Engineer: The target is a MarR-family DNA-binding transcriptional regulator from Arthrobacter.

Target sequence: MPMGYWVRRLDASLQAQLDSTLARVHLSRRQWQVLDTLSAAPVTPAEIRDALRPFNAADGGGGQERDLAALVRRGLVLLLDDRLALTEAGSALRSEAAGLVEAARRELTAGIGADEYSIAVSVLERMSNNADRLASR

Starting minibinder: PKPIEEMTEEELVEYDLASGDRGLRREQRAIERQERTASPAERERLREFLRNIEEVHREENAAAEERLRELRRAR

Predicted starting complex, target first:
């Protein structure tokens, strides 16, 4: 099978696996990204919007504001002094979710050596850069 | 508290209902405090943020109560 088939199949499987993992703790991908971003430091709503831009669906970002409001309502995130921050409950849920995500990552690479993995990532990155250059012509 | 992954669906729905009012009240107080020193533009942004949370609260409570009724009927 050509490389493009495997790239598409793997991407779909990784997205489905992440969704399934996060569903066990009742988080969407955007909600997970918010909690993970805030685990490093409180940030402004504008900074959150920037961090979420790659995850925004065709809904034009309306779902982003709803996802954020849901996290606040659930007592996981709060807005104080123009910054969003994790609550104690939010930090605990983020840690629980992070453990599940890490466990899934280890299973993904089972039987694959670290050198093999590093080479694969390097090749994909270089091909992506080449493709970007071709598309910009 | 019990890890979310260890909760049954009924327990999670009850947890969500019990915590939703606390989360809404906490943010209402935080926004009210911020409004006291906010410019008119900041105040409008804060009120829009609060309206979004209140809307989600109503919708999530309604969905959770319906789900709880379904789960209890299935037992």
């Amino acid at each position: 099978m050509p490389m493009g088939y495997w790239v598409r199949r793997l991407d779909a499987s990784l997205q489905a696996q992440l969704d399934s993992t996060l569903a066990r703790v009742h988080l969407s991908r955007r909600q997970w990204q918010v909690l993970d971003t805030l685990s490093a430091a409180p940030v402004t709503p504008a900074e959150i919007r920037d961090a979420l831009r790659p995850f925004n669906a065709a809904d034009g970002g309306g779902g982003q504001e709803r996802d954020l409001a849901a996290l606040v309502r659930r007592g996981l995130v709060l807005l104080l002094d123009d910054r969003l921050a994790l609550t104690e409950a939010g930090s605990a849920l983020r840690s629980e979710a992070a453990g599940l995500v890490e466990a899934a990552r280890r299973e993904l690479t089972a039987g694959i050596g670290a050198d093999e993995y590093s080479i694969a990532v390097s090749v994909l990155e270089r091909m992506s850069n080449n493709a970007d250059r071709l598309a910009s012509r | 508290p019990k890890p979310i992954e260890e909760m049954t669906e009924e327990e999670l729905v009850e947890y969500d209902l019990a915590s939703g009012d606390r989360g809404l009240r906490r943010e209402q107080r935080a926004i009210e405090r911020q409004e006291r020193t906010a410019s008119p533009a900041e105040r409008e942004r804060l009120r829009e943020f609060l309206r979004n949370i209140e809307e989600v609260h109503r919708e999530e409570n309604a969905a959770a109560e319906e789900r709880l009724r379904e789960l209890r009927r299935a037992r």

Analyst: Every structure and binding outcome here is computed, and none is measured.

Engineer: Does D16L, in the binder's first helix, improve complementarity with the target?

Analyst: No, predicted binding worsens sharply. In the parent, here the starting design, D16 forms a salt bridge with the target's R73. Leucine is similar in size but has no charge to offer an arginine. The variant has no reliable bound structure, so the lost pairing is an inferred cause.

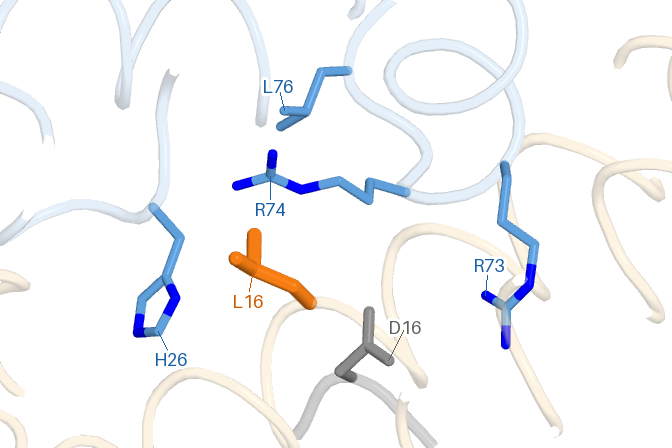
D16L is shown with the target's H26, R73, R74 and L76, the old side chain in gray, the new one in orange and target residues in blue. Each close-up shows one of several predicted models, with close polar atoms joined by dashes; the text counts only contacts that most of the models share.

Engineer: What is the impact of D16E on binding strength?

Analyst: Predicted binding strength decreases, though less than with leucine. Glutamate keeps the negative charge but holds it one carbon farther out. This variant cannot be placed with confidence either, which suggests that pairing with the target's R73 depends on reach as well as charge.

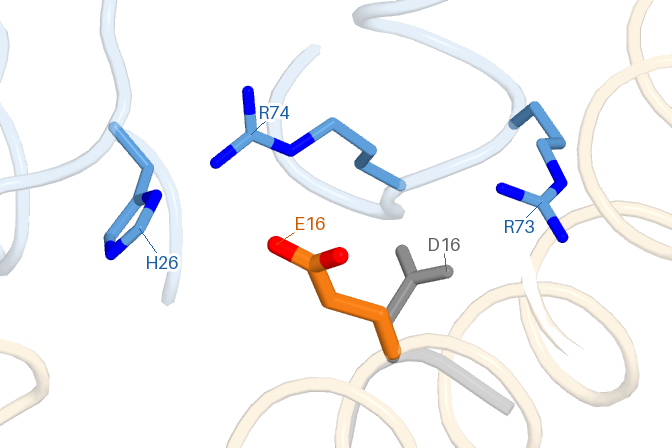
D16E is shown with the target's H26, R73 and R74.

Engineer: Is H57W, in the second helix, a gain-of-affinity edit?

Analyst: No, it greatly reduces predicted affinity. The binder's H57 lies against the target's R73 and hydrogen-bonds to it. Tryptophan is bulkier and lacks histidine's acceptor nitrogen, so it may both crowd the arginine and forfeit the bond. No dependable complex emerges to confirm that.

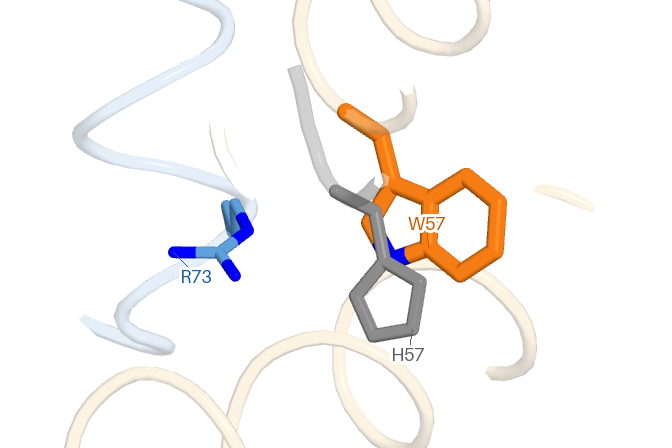
H57W is shown with the target's R73.

Engineer: True or false: with D16N, the binder no longer binds as well as the parent.

Analyst: True, it is predicted to bind less well. Asparagine nearly matches aspartate's shape and can hydrogen-bond, but it cannot make a salt bridge with the target's R73. Its placement is uncertain, but alongside D16E the result suggests that neither shape nor charge is enough alone.

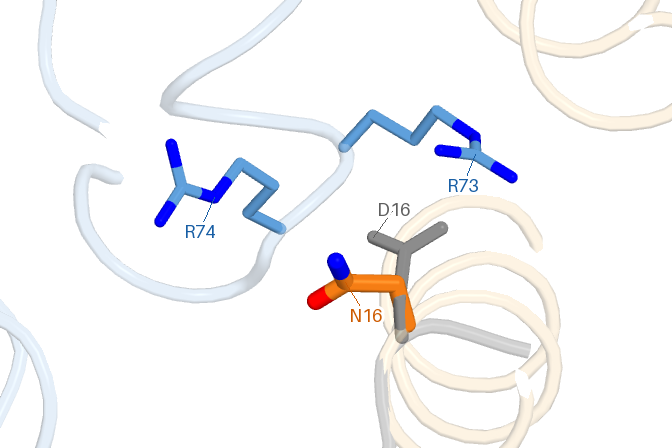
D16N is shown with the target's R73 and R74.

Engineer: How does predicted affinity change with E27W?

Analyst: It falls steeply. E27, in the binder's first helix, rests against the target's V72 and L79 and hydrogen-bonds to the backbone of L79. Those greasy neighbours might seem to invite tryptophan, but its rigid rings probably cannot reproduce that fit and bond. The variant finds no convincing binding mode.

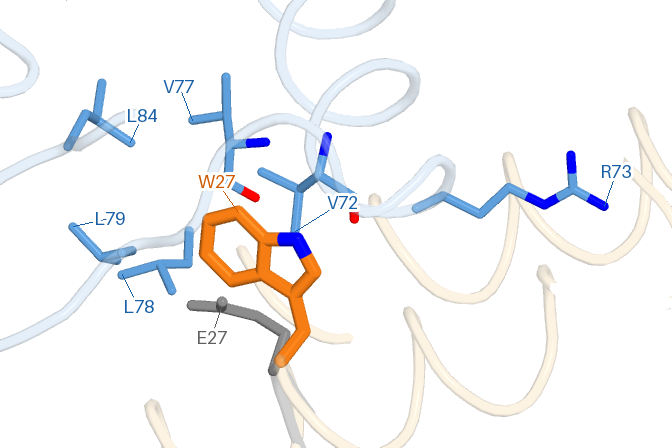
E27W, laid onto the parent's pose, is shown with the target's V72, L78 and L79.

Engineer: Does E59I make for a better fit to the target?

Analyst: No, modelled binding becomes much worse. E59, in the binder's second helix, forms a salt bridge with the target's R66. Isoleucine puts a branched hydrocarbon where that acid was. Losing the charge pair is the likely cost, though the prediction is too uncertain to show new contacts.

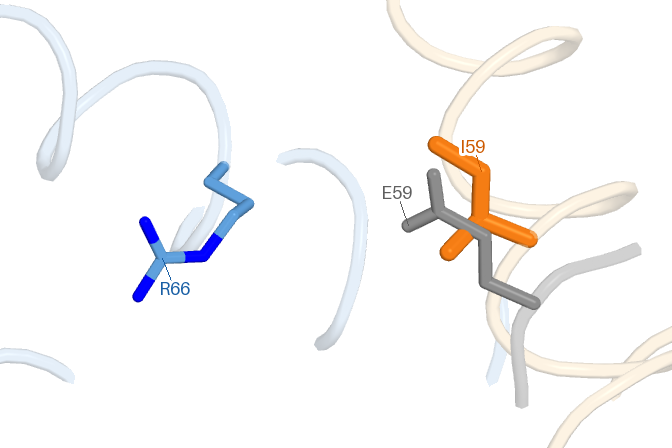
E59I is shown with the target's R66.

Engineer: What does D16W do to binding strength?

Analyst: Predicted binding strength drops heavily. Aromatic rings can stack on arginine, but there is no trustworthy complex in which this one does so with the target's R73. At binder position 16, both hydrophobic replacements fare worse than the polar ones, and none matches aspartate.

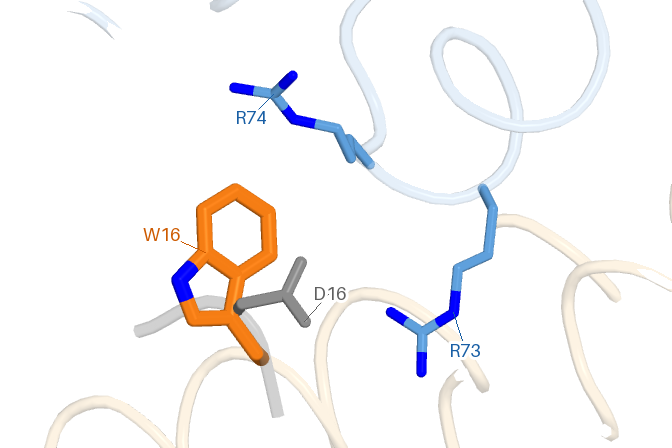
D16W is shown with the target's R73 and R74.

Engineer: Is I53V, in the second helix, a gain-of-affinity edit?

Analyst: Yes, predicted affinity improves greatly. The binder's I53 sits against the target's A69, V72 and R73, and valine keeps those neighbours with one carbon fewer. Elsewhere, the binder's R26 comes to rest on the target's L78. A smaller side chain may let the surfaces settle together better, though the contacts alone hardly explain so large a gain. This variant becomes the parent.

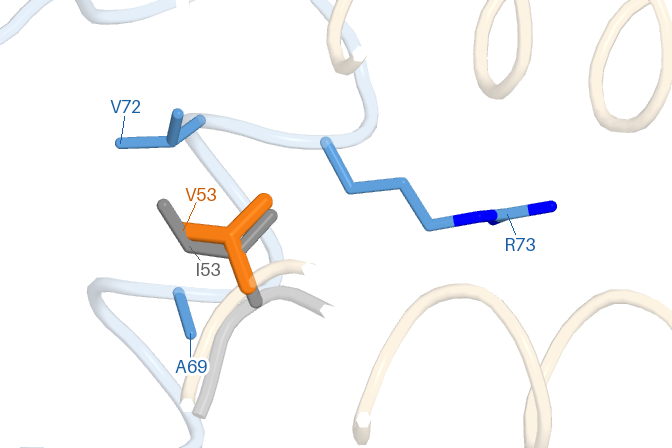
I53V is shown with the target's A69, V72 and R73.

Engineer: True or false: with L17A, the binder no longer binds as well as this parent.

Analyst: True, it is expected to bind far less well. Leucine and alanine at this first-helix position both only graze the target's R73. But the neighbouring binder residue D16 loses its salt bridge to R73, and even the relief of a like-charge approach between the binder's E5 and the target's E96 does not compensate. L17 may matter indirectly, by holding D16 in place.

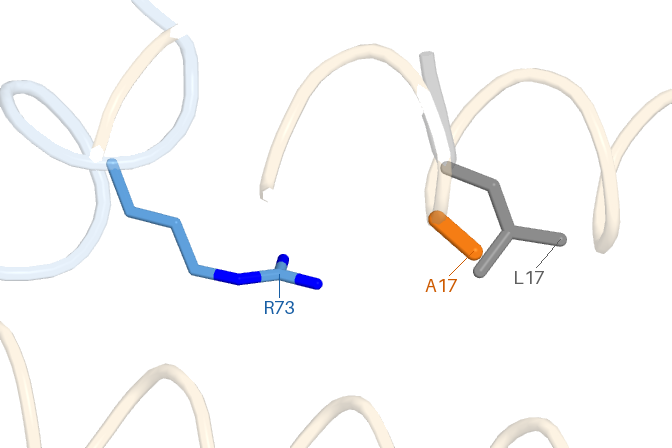
L17A is shown with the target's R73.

Engineer: What happens to predicted affinity with L24A, R26Y, Q34N and E59F together?

Analyst: It falls a long way. In the parent's first helix, L24 brushes the target's R73, R26 lies on L78, and Q34 contacts L80 while hydrogen-bonding to the backbones of L79 and D81. The shorter asparagine may not reach those backbones, and E59F removes the acid that pairs with the target's R66. With no credible complex and simultaneous edits, the blame cannot be assigned.

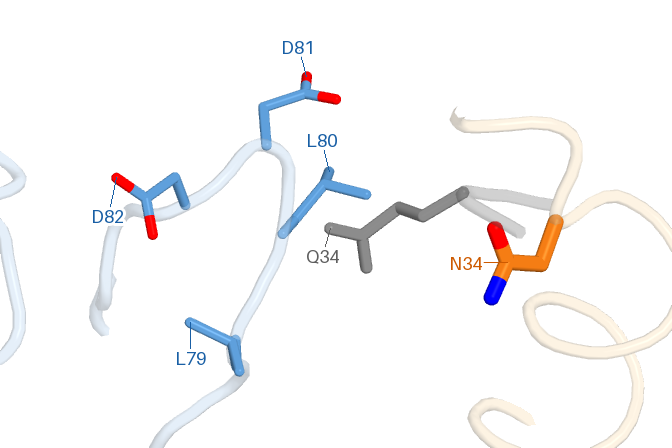
Q34N, in the variant laid onto the parent's pose, is shown with the target's L79, L80, D81 and D82.

Engineer: Does E60K improve complementarity at the interface?

Analyst: No, predicted binding worsens severely. E60, in the binder's second helix, forms a salt bridge with the target's R66 and lies against R73. Lysine would bring a positive charge between these arginines. Repulsion is a reasonable inference, although the variant's placement is unresolved.

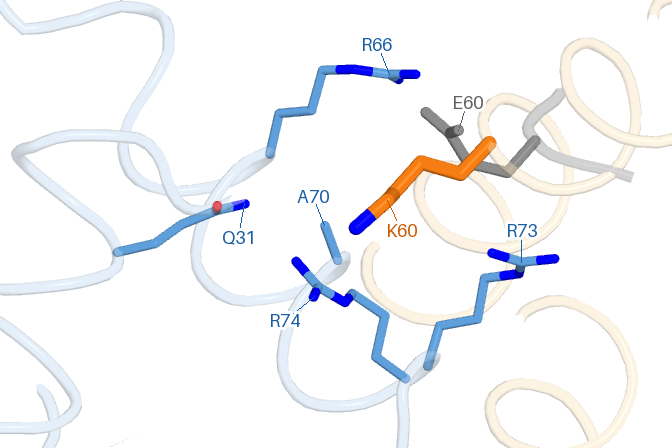
E60K, laid onto the parent's pose, is shown with the target's R66, A70, R73 and R74.

Engineer: Identify the impact of E27Q on binding strength.

Analyst: Predicted binding strength increases. Glutamine keeps the contacts with the target's V72 and L79 and the hydrogen bond to the L79 backbone, and it also reaches L78. A neutral amide is probably easier to tuck among hydrophobic residues than an acid, and unlike tryptophan it preserves the slim shape. The gain comes even though the binder's E60 loses its salt bridge to the target's R66. Q27 joins V53 in the parent.

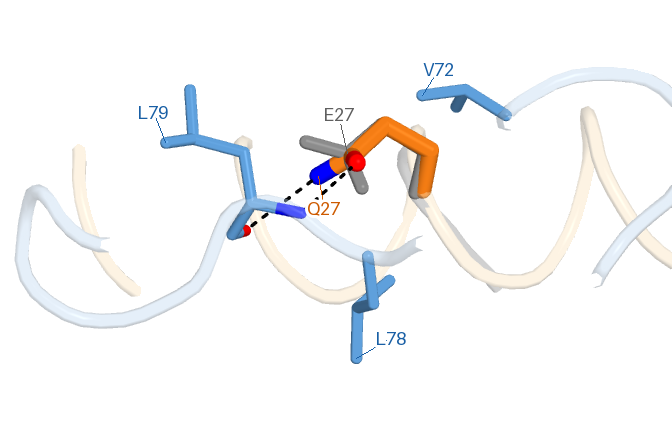
E27Q is shown with the target's V72, L78 and L79.

Engineer: Is E60F a gain-of-affinity edit?

Analyst: No, predicted affinity is essentially unchanged. In this parent, E60 only leans on the target's R73. Phenylalanine spreads across R66, A70 and R73, while the binder's V53 loses touch with R73, so the changes may offset each other. Tolerance of a neutral ring suggests that lysine's trouble was its positive charge. The parent keeps E60.

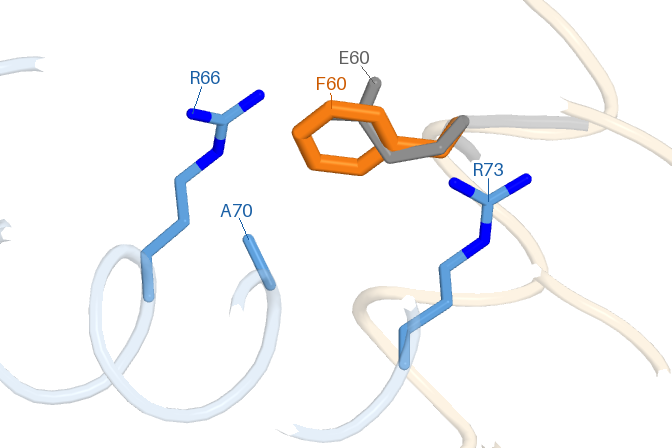
E60F is shown with the target's R66, A70 and R73.

Engineer: True or false: with E5S, L12A, N52P and E60F together, the binder no longer binds as well as the parent.

Analyst: False, it is predicted to bind better. In the binder's opening loop, S5 gives up glutamate's salt bridge to the target's R24, but keeps the backbone hydrogen bond to E96 and adds a further bond to it. A small hydroxyl plausibly suits that acidic neighbour. In the first helix, A12 retains only a faint touch on the target's H26, where leucine packed. In the second, P52 settles on the target's E65, which asparagine hardly reached, and F60 again covers R66, A70 and R73.

Elsewhere, the binder's V56 trades the target's A70 for R73, and the binder's Q34 lets go of L80 and the L79 backbone. E60F made little difference alone, so the gain seems to need something from the other edits, but none is isolated. All four pass into the parent.

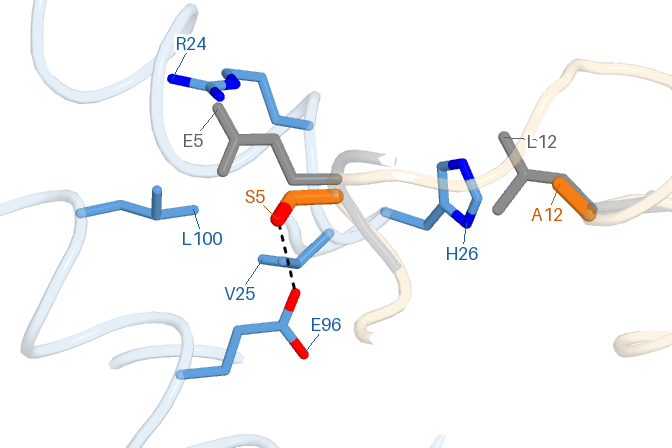
E5S and L12A are shown with the target's R24, V25, H26, E96 and L100.

Engineer: Describe the change in predicted affinity from P3R, F49Y, V56L and E59G together.

Analyst: Predicted affinity falls. In the opening loop, R3 contacts the target's E96, which proline only skimmed. In the second helix, Y49 keeps the target's L79 and L84 but loses V72, perhaps because a hydroxyl suits that hydrophobic patch poorly. L56 keeps A69 and shifts from R73 to R66 and A70, which the binder's F60 no longer touches. G59 gives up the salt bridge to the target's R66 and may loosen the helix. That echoes E59I, but any of these edits could contribute.

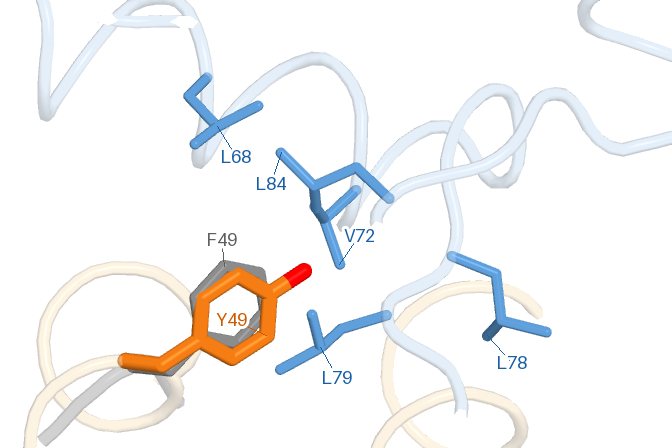
F49Y is shown with the target's L68, V72, L78, L79 and L84.

Engineer: Does P3K alone improve complementarity?

Analyst: No, predicted binding is about the same. Lysine lies against the target's E96 more fully than proline does, but forms no salt bridge despite the opposite charges. A flexible side chain near the binder's end may gain little from such a contact. The parent keeps P3.

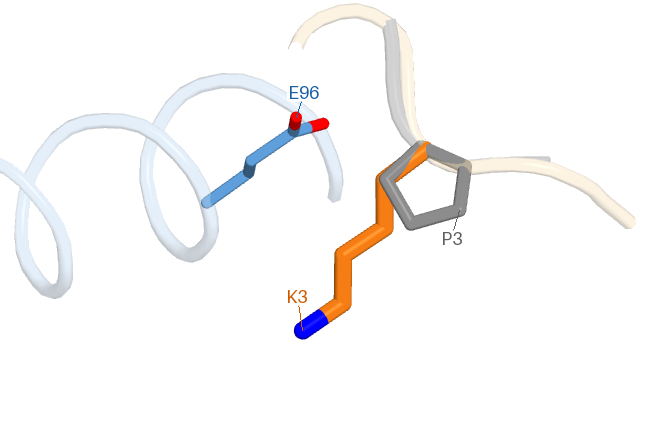
P3K is shown with the target's E96.

Engineer: What is the impact of G20N, in the first helix, on binding strength?

Analyst: Predicted binding strength decreases. Glycine scarcely meets the target's R73, whereas asparagine presses against it and forms a hydrogen bond. But the binder's D16 loses its salt bridge to R73, and the binder's F60 comes away from the target's R66 and A70. The new contact appears to displace more valuable ones, so G20 stays.

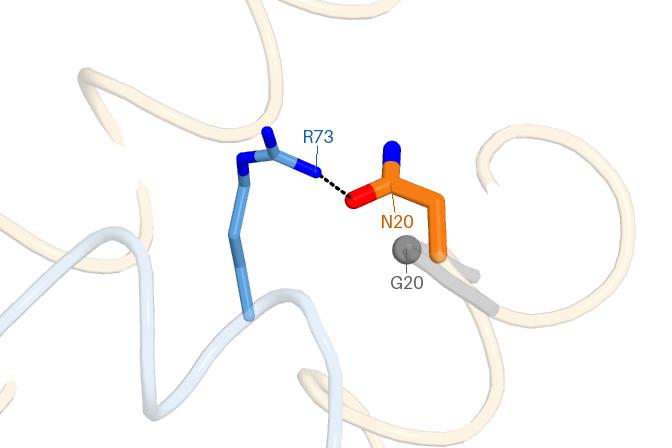
G20N is shown with the target's R73.

Engineer: Which design comes out best overall?

Analyst: The one carrying E5S, L12A, E27Q, N52P, I53V and E60F. It is predicted to bind far better than the starting design, with a confidently modelled interface.

Its sequence: PKPISEMTEEEAVEYDLASGDRGLRRQQRAIERQERTASPAERERLREFLRPVEEVHREFNAAAEERLRELRRAR

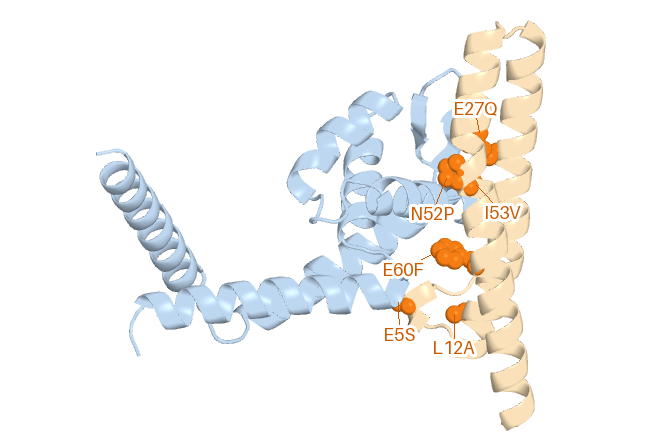
The whole final complex shows the target in pale blue, the binder in pale orange and the side chains that differ from the start as orange spheres.

Engineer: What does this target want from a binder?

Analyst: The predictions favor a close fit around the target's R73: a short acid at binder position 16, hydrogen bonds from H57 and N61, and compact hydrophobic contact from V53 and V56. L17 and G20 seem to preserve that arrangement while hardly touching the target. The target's R66 is best met by an acid at binder position 59, while position 60 accepts glutamate or phenylalanine.

The target's hydrophobic patch of V72, L78, L79 and L84 is covered by the binder's F49, R26 and Q27, with a slim, neutral amide favored at 27 to bond to the backbone. The binder's Q34 bonds to the backbone of the target's D81. In the opening loop, I4 rests on the target's V25 and L93, and both I4 and S5 hydrogen-bond to E96.

The predictions argue against replacing D16, shrinking L17 to alanine, putting tryptophan at 27 or 57, removing the acid at 59, or placing lysine at 60. They give no reward for an added contact that disturbs the existing ones around the target's R73.